# A minibinder against a bacterial HepT-like domain-containing protein

Target, the HepT-like domain-containing protein: MRNKAISQIRFEIQQIEQLFETYSGLLERVRRETPGMIEITAIASVMHSFYNGLENIFRSIAREIDADIPTGDRWHRDILTKMTESTDFRDPILSHETFLRLTEYLAFRHFYRHSYSFILEWDELEKLVIPLPEVWEQVKHELHAFLDTLIIGTP

Starting binder: DDDDDEDELYAYYLEALRAVKRANDKEEFKRLYKEAKAEGMGDELWYLFLFFRTNFGLSIEEFLQ

Co-folded model of the target and the binder:
């Protein structure tokens, strides 16, 4: 249970790290230059993959640590919220600040799901793209702190 | 079946919110939000309004009040 959760969390962190390494040049460039449509599409995909990777981590925690996975119509929102709460098995993982920042990327995930039917616009995405590397560093720090509690808590 | 109706409603509010963004009309954004709430806003529309609120300097906490 704990060892399986640790391995799954580490794997997903590594996958997200690779995502940011692959697109680091693009993410840096858009701080200085407005992207074209092909680049906007790639960036939208990065943000979508980022949130999906985080959600896989949260599902692994809910399944392997809490033994309680949200299943209702609002499960995307419920699983993120669950990471800010104590359970019988663990303390909160995400700070309130991180939760608020990730909720914006969850909102984007829902927007992205509809994107095949409309054109993405940079002025709508820029507010999420520019801080994205910092948001990842913040949530990664809190995930590593959680991993430390799982490892140190093992006799 | 019901997903098609939700897609049409989503498209309506997306177009409206983009027009409001272009007009920089914070009060019309708030009016649209109240309208959607009165009509029984689902999670997809709630996320859409949340996404567009940043164009008007509304914090996520202030917006949710």

All structures and outcomes here are computed, so each verdict reflects a predicted interface and not a measurement.

## Charged contacts on helices 3 and 1

The mutant p.Asp43Glu ranks better than the starting binder and becomes the template, the design on which further mutations are made. On binder helix 3, Asp43 forms salt bridges with target Arg74 and Arg77. Glu43 still lies against Arg74 but bridges only to Arg77, which now also touches binder Tyr47. The longer acid may suit the spacing around Arg77.

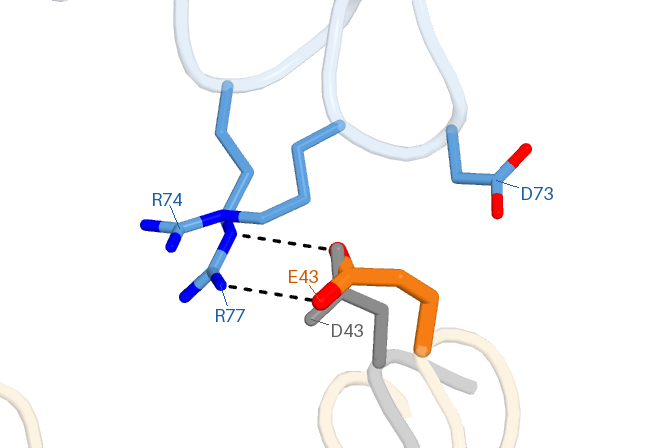
The p.Asp43Glu site, with the old side chain in gray, the new one in orange, and target Asp73, Arg74 and Arg77 in blue. The close-ups each come from a single predicted structure, whose polar contacts are dashed; only those that persist from model to model count as bonds in the text.

With p.Lys21Val, the binder is predicted to bind far worse. Lys21, on helix 1, pairs with an acidic cluster on the target: Glu121, Asp123 and Glu124. The short, neutral valine makes no lasting contact, the pose shifts, and binder Arg18 loses its salt bridge to Glu121. The lysine's charge and reach probably help hold the binder in register.

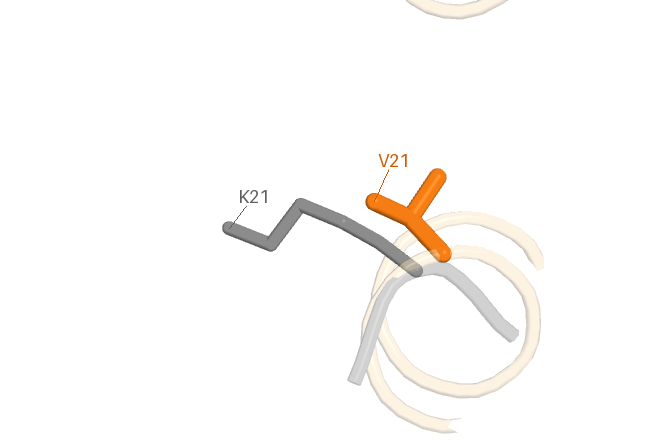
The p.Lys21Val site, with the old binder laid onto the new pose and no target residue close enough to draw.

## Helix 3 and the target's aromatic side chains

The mutant p.Glu44Lys/p.Leu48Met/p.Phe51Leu ranks far worse. Binder Glu44 hydrogen-bonds to target His110 and His114, whereas lysine merely rests against His114. Met48 loses the leucine's contact with target Phe111. Leu51 keeps Phe111 but gives up target Phe108 and Glu124, which the broader ring reaches. Polar and nonpolar contacts go together, so no single mutation can be blamed.

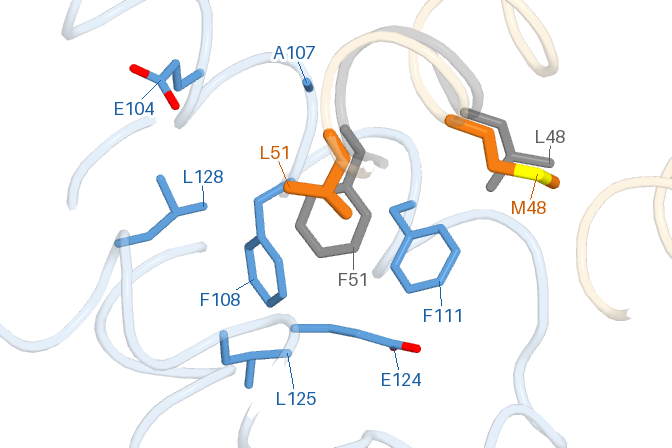
The p.Leu48Met/p.Phe51Leu sites, with target residues including Phe108, Phe111 and Glu124.

On its own, p.Glu44Gln ranks worse. The amide keeps a hydrogen bond to target His114 and lies against it, but loses the bond to His110. Since glutamine is nearly the size of glutamate, the result suggests that these histidines favor a carboxylate.

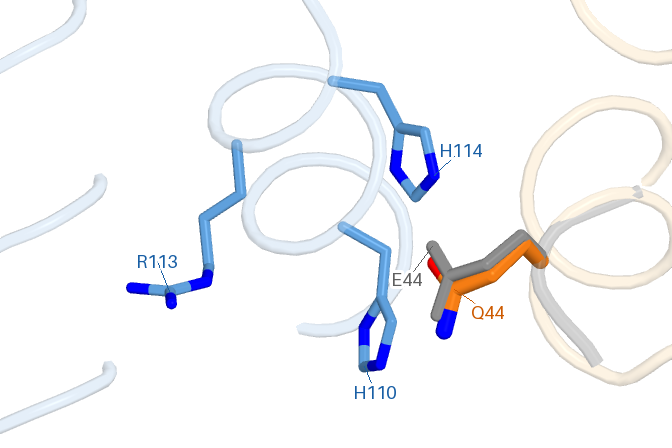
The p.Glu44Gln site beside target His110, Arg113 and His114.

Predicted binding is worse for p.Leu50Met/p.Phe51Tyr/p.Leu64Ser. Binder Tyr51 preserves the ring's packing and adds a hydrogen bond to target Glu124. However, Met50 only grazes target Ala107, where leucine sits snugly, and Ser64 on helix 4 loses target Phe99. Binder Thr54 and Glu61 also part from target Lys127 and Leu100, respectively. The lost packing may outweigh the new bond.

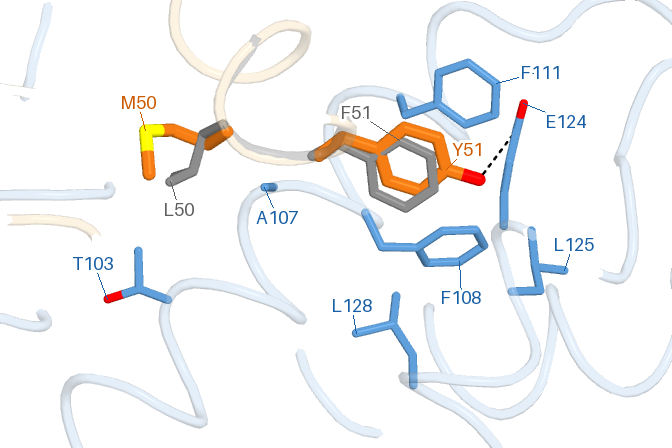
The p.Leu50Met/p.Phe51Tyr sites, with target residues including Ala107, Phe108, Phe111 and Glu124.

The mutant p.Tyr10Leu/p.Tyr47Ala/p.Glu61Lys ranks far worse and cannot be placed reliably on the target. In the template, binder Tyr10 meets target His114, binder Glu61 meets His96 and Leu100, and binder Tyr47 spans Arg77, Leu106, Ala107 and His110. Cutting that central ring down to a methyl group is a plausible cause, though the other mutations may contribute.

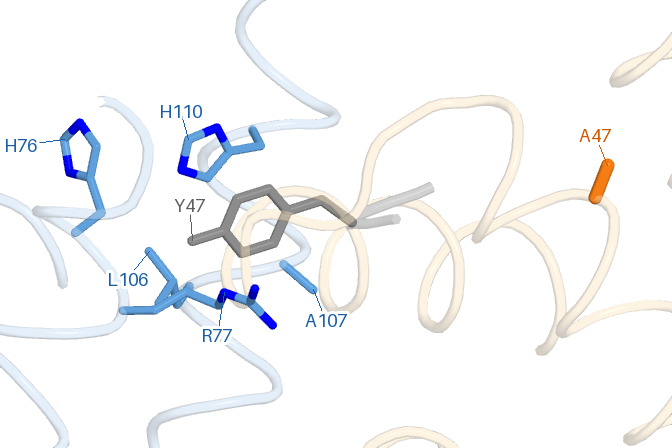
The p.Tyr47Ala site, laid onto the template's pose near target Arg77, Leu106, Ala107 and His110.

Combining p.Glu44Asp/p.Leu48Val/p.Leu64Ser gives a design predicted to bind far worse. Binder Asp44 retains the hydrogen bonds to target His110 and His114, but Val48 no longer reaches target Phe111 and Ser64 leaves target Phe99. The contacts point toward the loss of leucines that cover aromatic rings, without isolating either one.

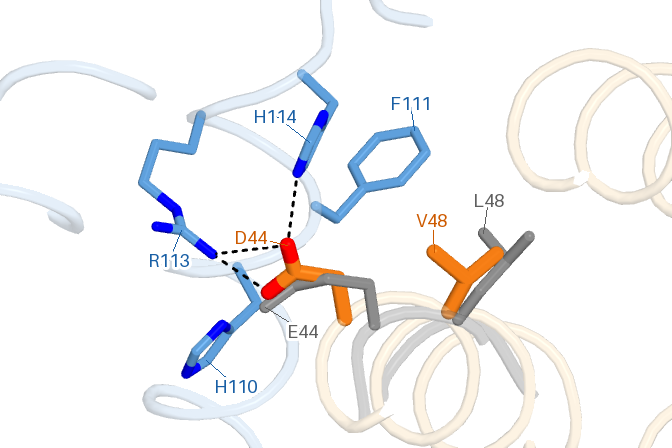
The p.Glu44Asp/p.Leu48Val sites with target His110, Phe111, Arg113 and His114.

## Salt bridges and the packing between them

The mutant p.Lys21Val/p.Glu44Asp/p.Arg53Ala ranks far worse. Binder Val21 again loses the acidic cluster, Ala53 lacks the arginine's salt bridge to target Glu104, and Asp44 here bonds to target His114 but not His110. A new bridge from binder Arg22 to target Glu121 does not rescue the design. The mutation at position 21 is very damaging alone, so the cost of the others is unclear.

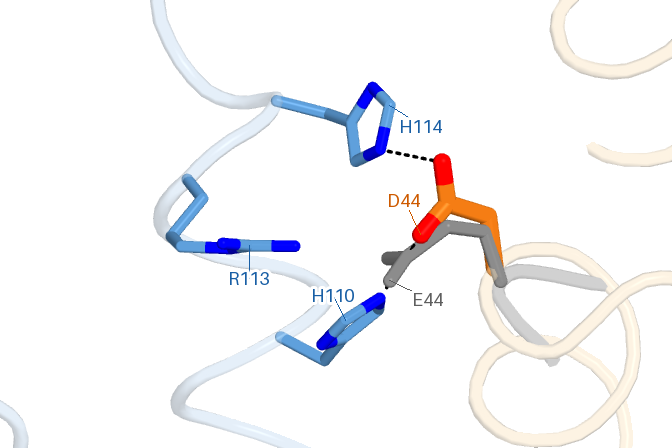
The p.Glu44Asp site with target His110, Arg113 and His114.

For p.Arg18Lys/p.Leu50Gln, predicted binding is far worse, and no trustworthy complex emerges. In the template, binder Arg18 bridges to target Glu121 and Glu124 and hydrogen-bonds to the backbone of Ile119. Lysine keeps the charge but lacks the branched group that can serve several partners. Glutamine meanwhile replaces the nonpolar side chain facing target Ala107 with a polar one. Either change could matter.

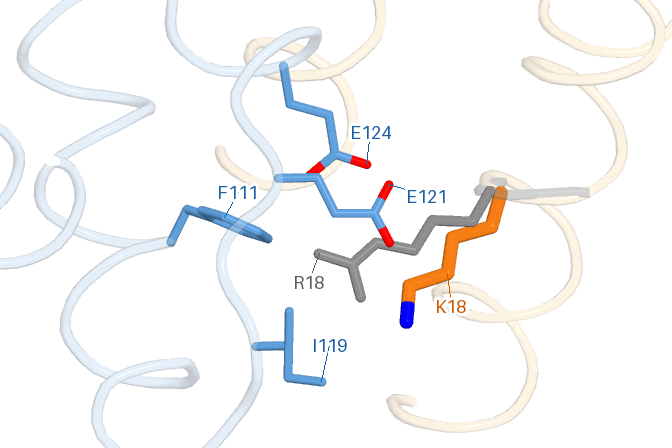
The p.Arg18Lys site, laid onto the template's pose near target Phe111, Ile119, Glu121 and Glu124.

The mutant p.Glu43Phe/p.Glu44Gln/p.Leu50Ala ranks far worse. Binder Phe43 leaves target Arg74 and Arg77 for His110, and binder Tyr47 also loses Arg77. Gln44 again lacks the bond to target His110, while the small Ala50 hardly reaches target Ala107. The drop exceeds that for p.Glu44Gln alone, suggesting an added cost from the lost salt bridge, the thinner packing, or both.

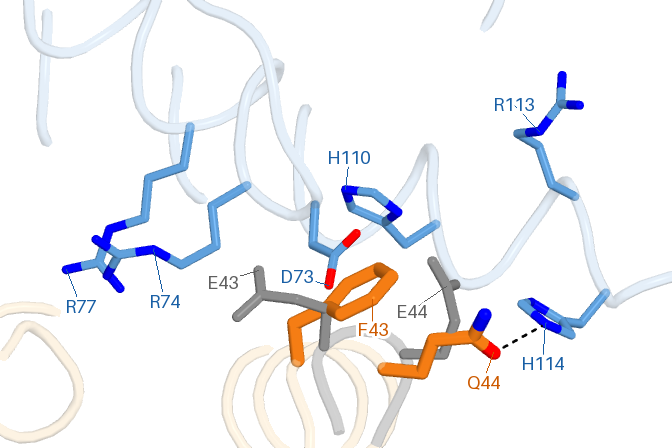
The p.Glu43Phe/p.Glu44Gln sites, with target residues including Arg74, Arg77, His110 and His114.

With p.Tyr47His/p.Phe52Arg/p.Ile60Thr, the design ranks far worse and its position on the target is uncertain. Histidine offers a smaller, more polar ring to the site around target Leu106 and Ala107. Arginine replaces a ring that lies on target Glu124, and threonine shortens a helix 4 side chain that covers target Leu100, Thr103 and Glu104. Reduced nonpolar packing is a reasonable guess, but there are no dependable new contacts to check it against.

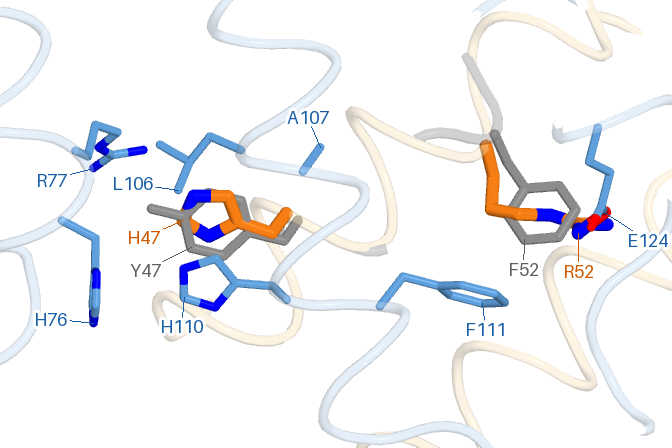
The p.Tyr47His/p.Phe52Arg sites, with target residues including Arg77, Leu106, Ala107, His110 and Glu124.

The mutant p.Leu50Ile/p.Thr54Gly is predicted to bind better and becomes the template. Binder Ile50 keeps the contact with target Ala107, using the same bulk in a different shape. Gly54 largely withdraws from target Lys127, with which Thr54 packs and makes a backbone hydrogen bond. Nearby, binder Arg53 now lies against its salt-bridge partner, target Glu104. This stretch of helix 3 may seat more closely, although neither mutation is tested alone.

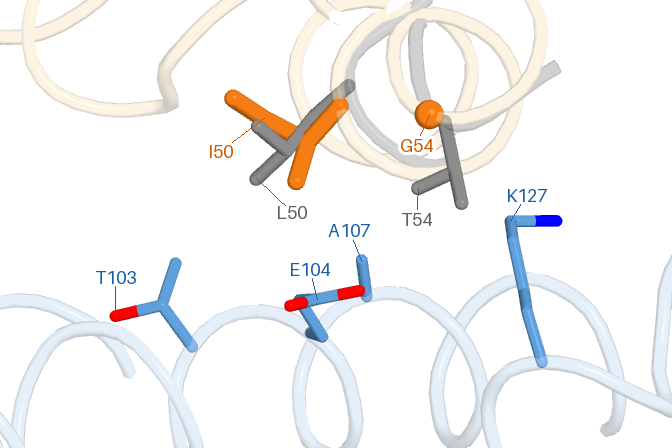
The p.Leu50Ile/p.Thr54Gly sites with target Thr103, Glu104, Ala107 and Lys127.

## The interface margin and helix 2

The mutation p.Asp7Glu leaves the ranking about the same and is not kept. Neither acid at this helix 1 position makes a persistent contact with the target, which fits the lack of effect.

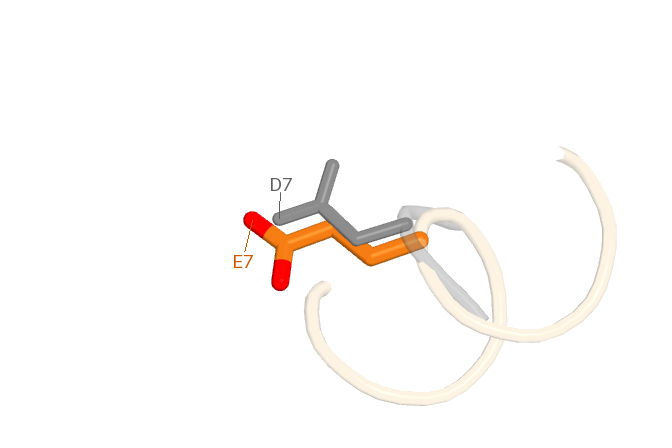
The p.Asp7Glu site, with no target residue close enough to draw.

The mutant p.Tyr33Lys/p.Glu43Asp ranks far worse and yields no reliable binding mode. Binder Glu43, which in this template bridges to target Arg74 and Arg77, reverts to the shorter acid. Yet the starting binder docks with Asp43, so reversal seems an incomplete explanation. Binder Tyr33, on helix 2, has no stable target contact, and replacing it may disturb the binder's own fold.

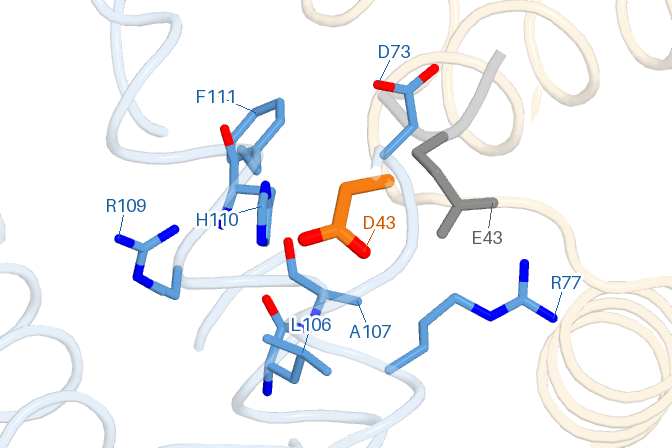
The p.Glu43Asp site, laid onto the template's pose near target residues including Asp73, Arg77 and His110.

Predicted binding is better with p.Asp7Glu/p.Ala11Gln/p.Lys30Tyr, which becomes the template. None of the replaced residues holds a steady target contact. Afterward, binder Glu7 only brushes target His114, and Gln11 and Tyr30 still have no lasting partner there. Elsewhere, binder Trp46 gains packing against target Thr103. The effect may be indirect, as contacts at the mutated positions do not explain it.

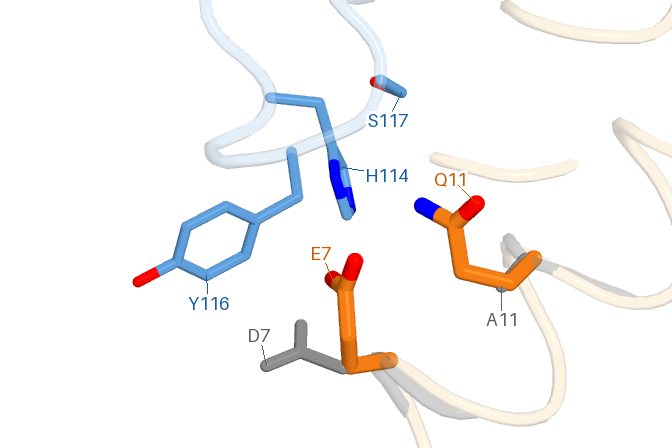
The p.Asp7Glu/p.Ala11Gln sites with target His114, Tyr116 and Ser117.

## The middle of helix 3

The mutant p.Gln11Val/p.Leu48Trp ranks worse. Binder position 11 stays clear of the target, while Trp48 keeps the leucine's contact with target Phe111 and adds His114. Binder Phe52 also gains Phe111. However, binder Glu43 and Tyr47 stop packing against target Arg77, and binder Trp46 leaves target Thr103. The bulky indole may gain local contact at the expense of the fit along the helix.

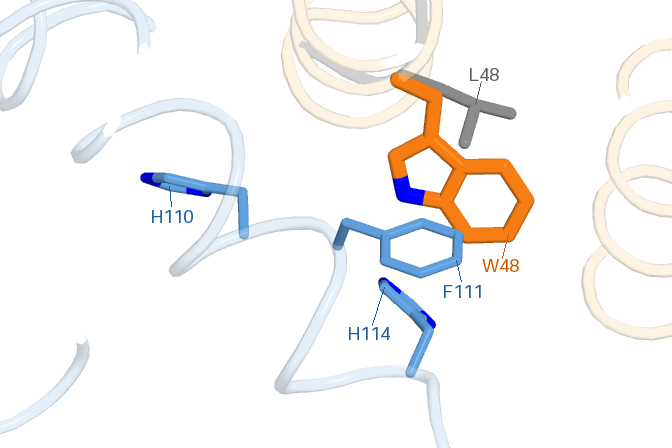
The p.Leu48Trp site with target His110, Phe111 and His114.

With p.Tyr47Met/p.Arg53Gln, predicted binding is essentially unchanged, and the template stays. Binder Met47 loses the tyrosine's hydrogen bond to the backbone of target Arg77 but still covers Arg77, Leu106, Ala107 and His110. Gln53 gives up the salt bridge and scarcely meets target Glu104. Binder Phe51 gains target Ala107, while binder Glu61 loses its packing on target Leu100. Filling the site at position 47 may matter more than aromaticity, although opposing effects could be cancelling.

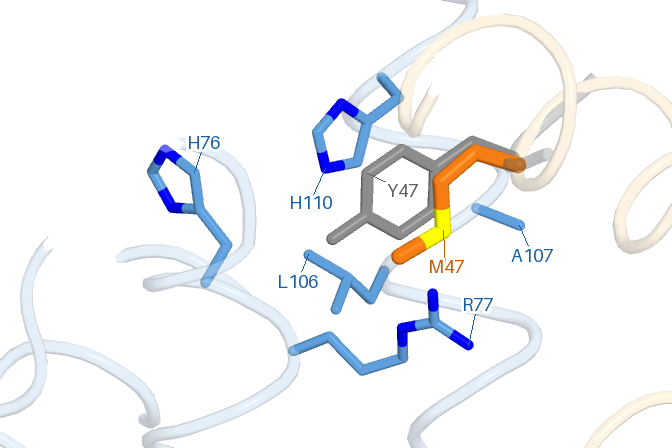
The p.Tyr47Met site with target His76, Arg77, Leu106, Ala107 and His110.

## The whole interface

The best design carries p.Asp7Glu/p.Ala11Gln/p.Lys30Tyr/p.Asp43Glu/p.Leu50Ile/p.Thr54Gly. It ranks far better than the starting binder, and its interface is predicted with confidence.

Final binder: DDDDDEEELYQYYLEALRAVKRANDKEEFYRLYKEAKAEGMGEELWYLFIFFRGNFGLSIEEFLQ

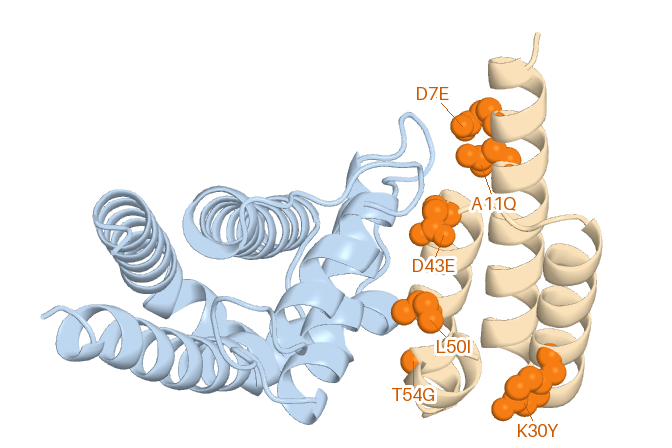
The final complex, with the target in pale blue, the binder in pale orange, and side chains that differ from the start as orange spheres.

The predictions favor a nonpolar face on binder helix 3, fitted to the target surface from Leu106 to Phe111. Position 47 suits a large side chain: tyrosine, or methionine in the one combination tried. Leucine is favored at 48 against target Phe111, isoleucine or leucine at 50 against Ala107, and phenylalanine at 51 across Phe108 and Phe111. Binder Ile60 extends the packing to target Leu100 and Thr103. These preferences rest on combined mutations and are therefore tentative.

Around that face, the predictions favor complementary charges and hydrogen bonds. Single mutations support binder Lys21 at the target's acidic cluster, Glu43 at target Arg77, and Glu44 at target His110. Binder Arg18 also engages the acidic cluster, whereas the salt bridge from binder Arg53 appears more dispensable. The changes to avoid, by these predictions, are removing the charge at 21 or 44, making the packing side chains smaller or more polar, and adding bulk at 48 that costs contacts elsewhere along the helix.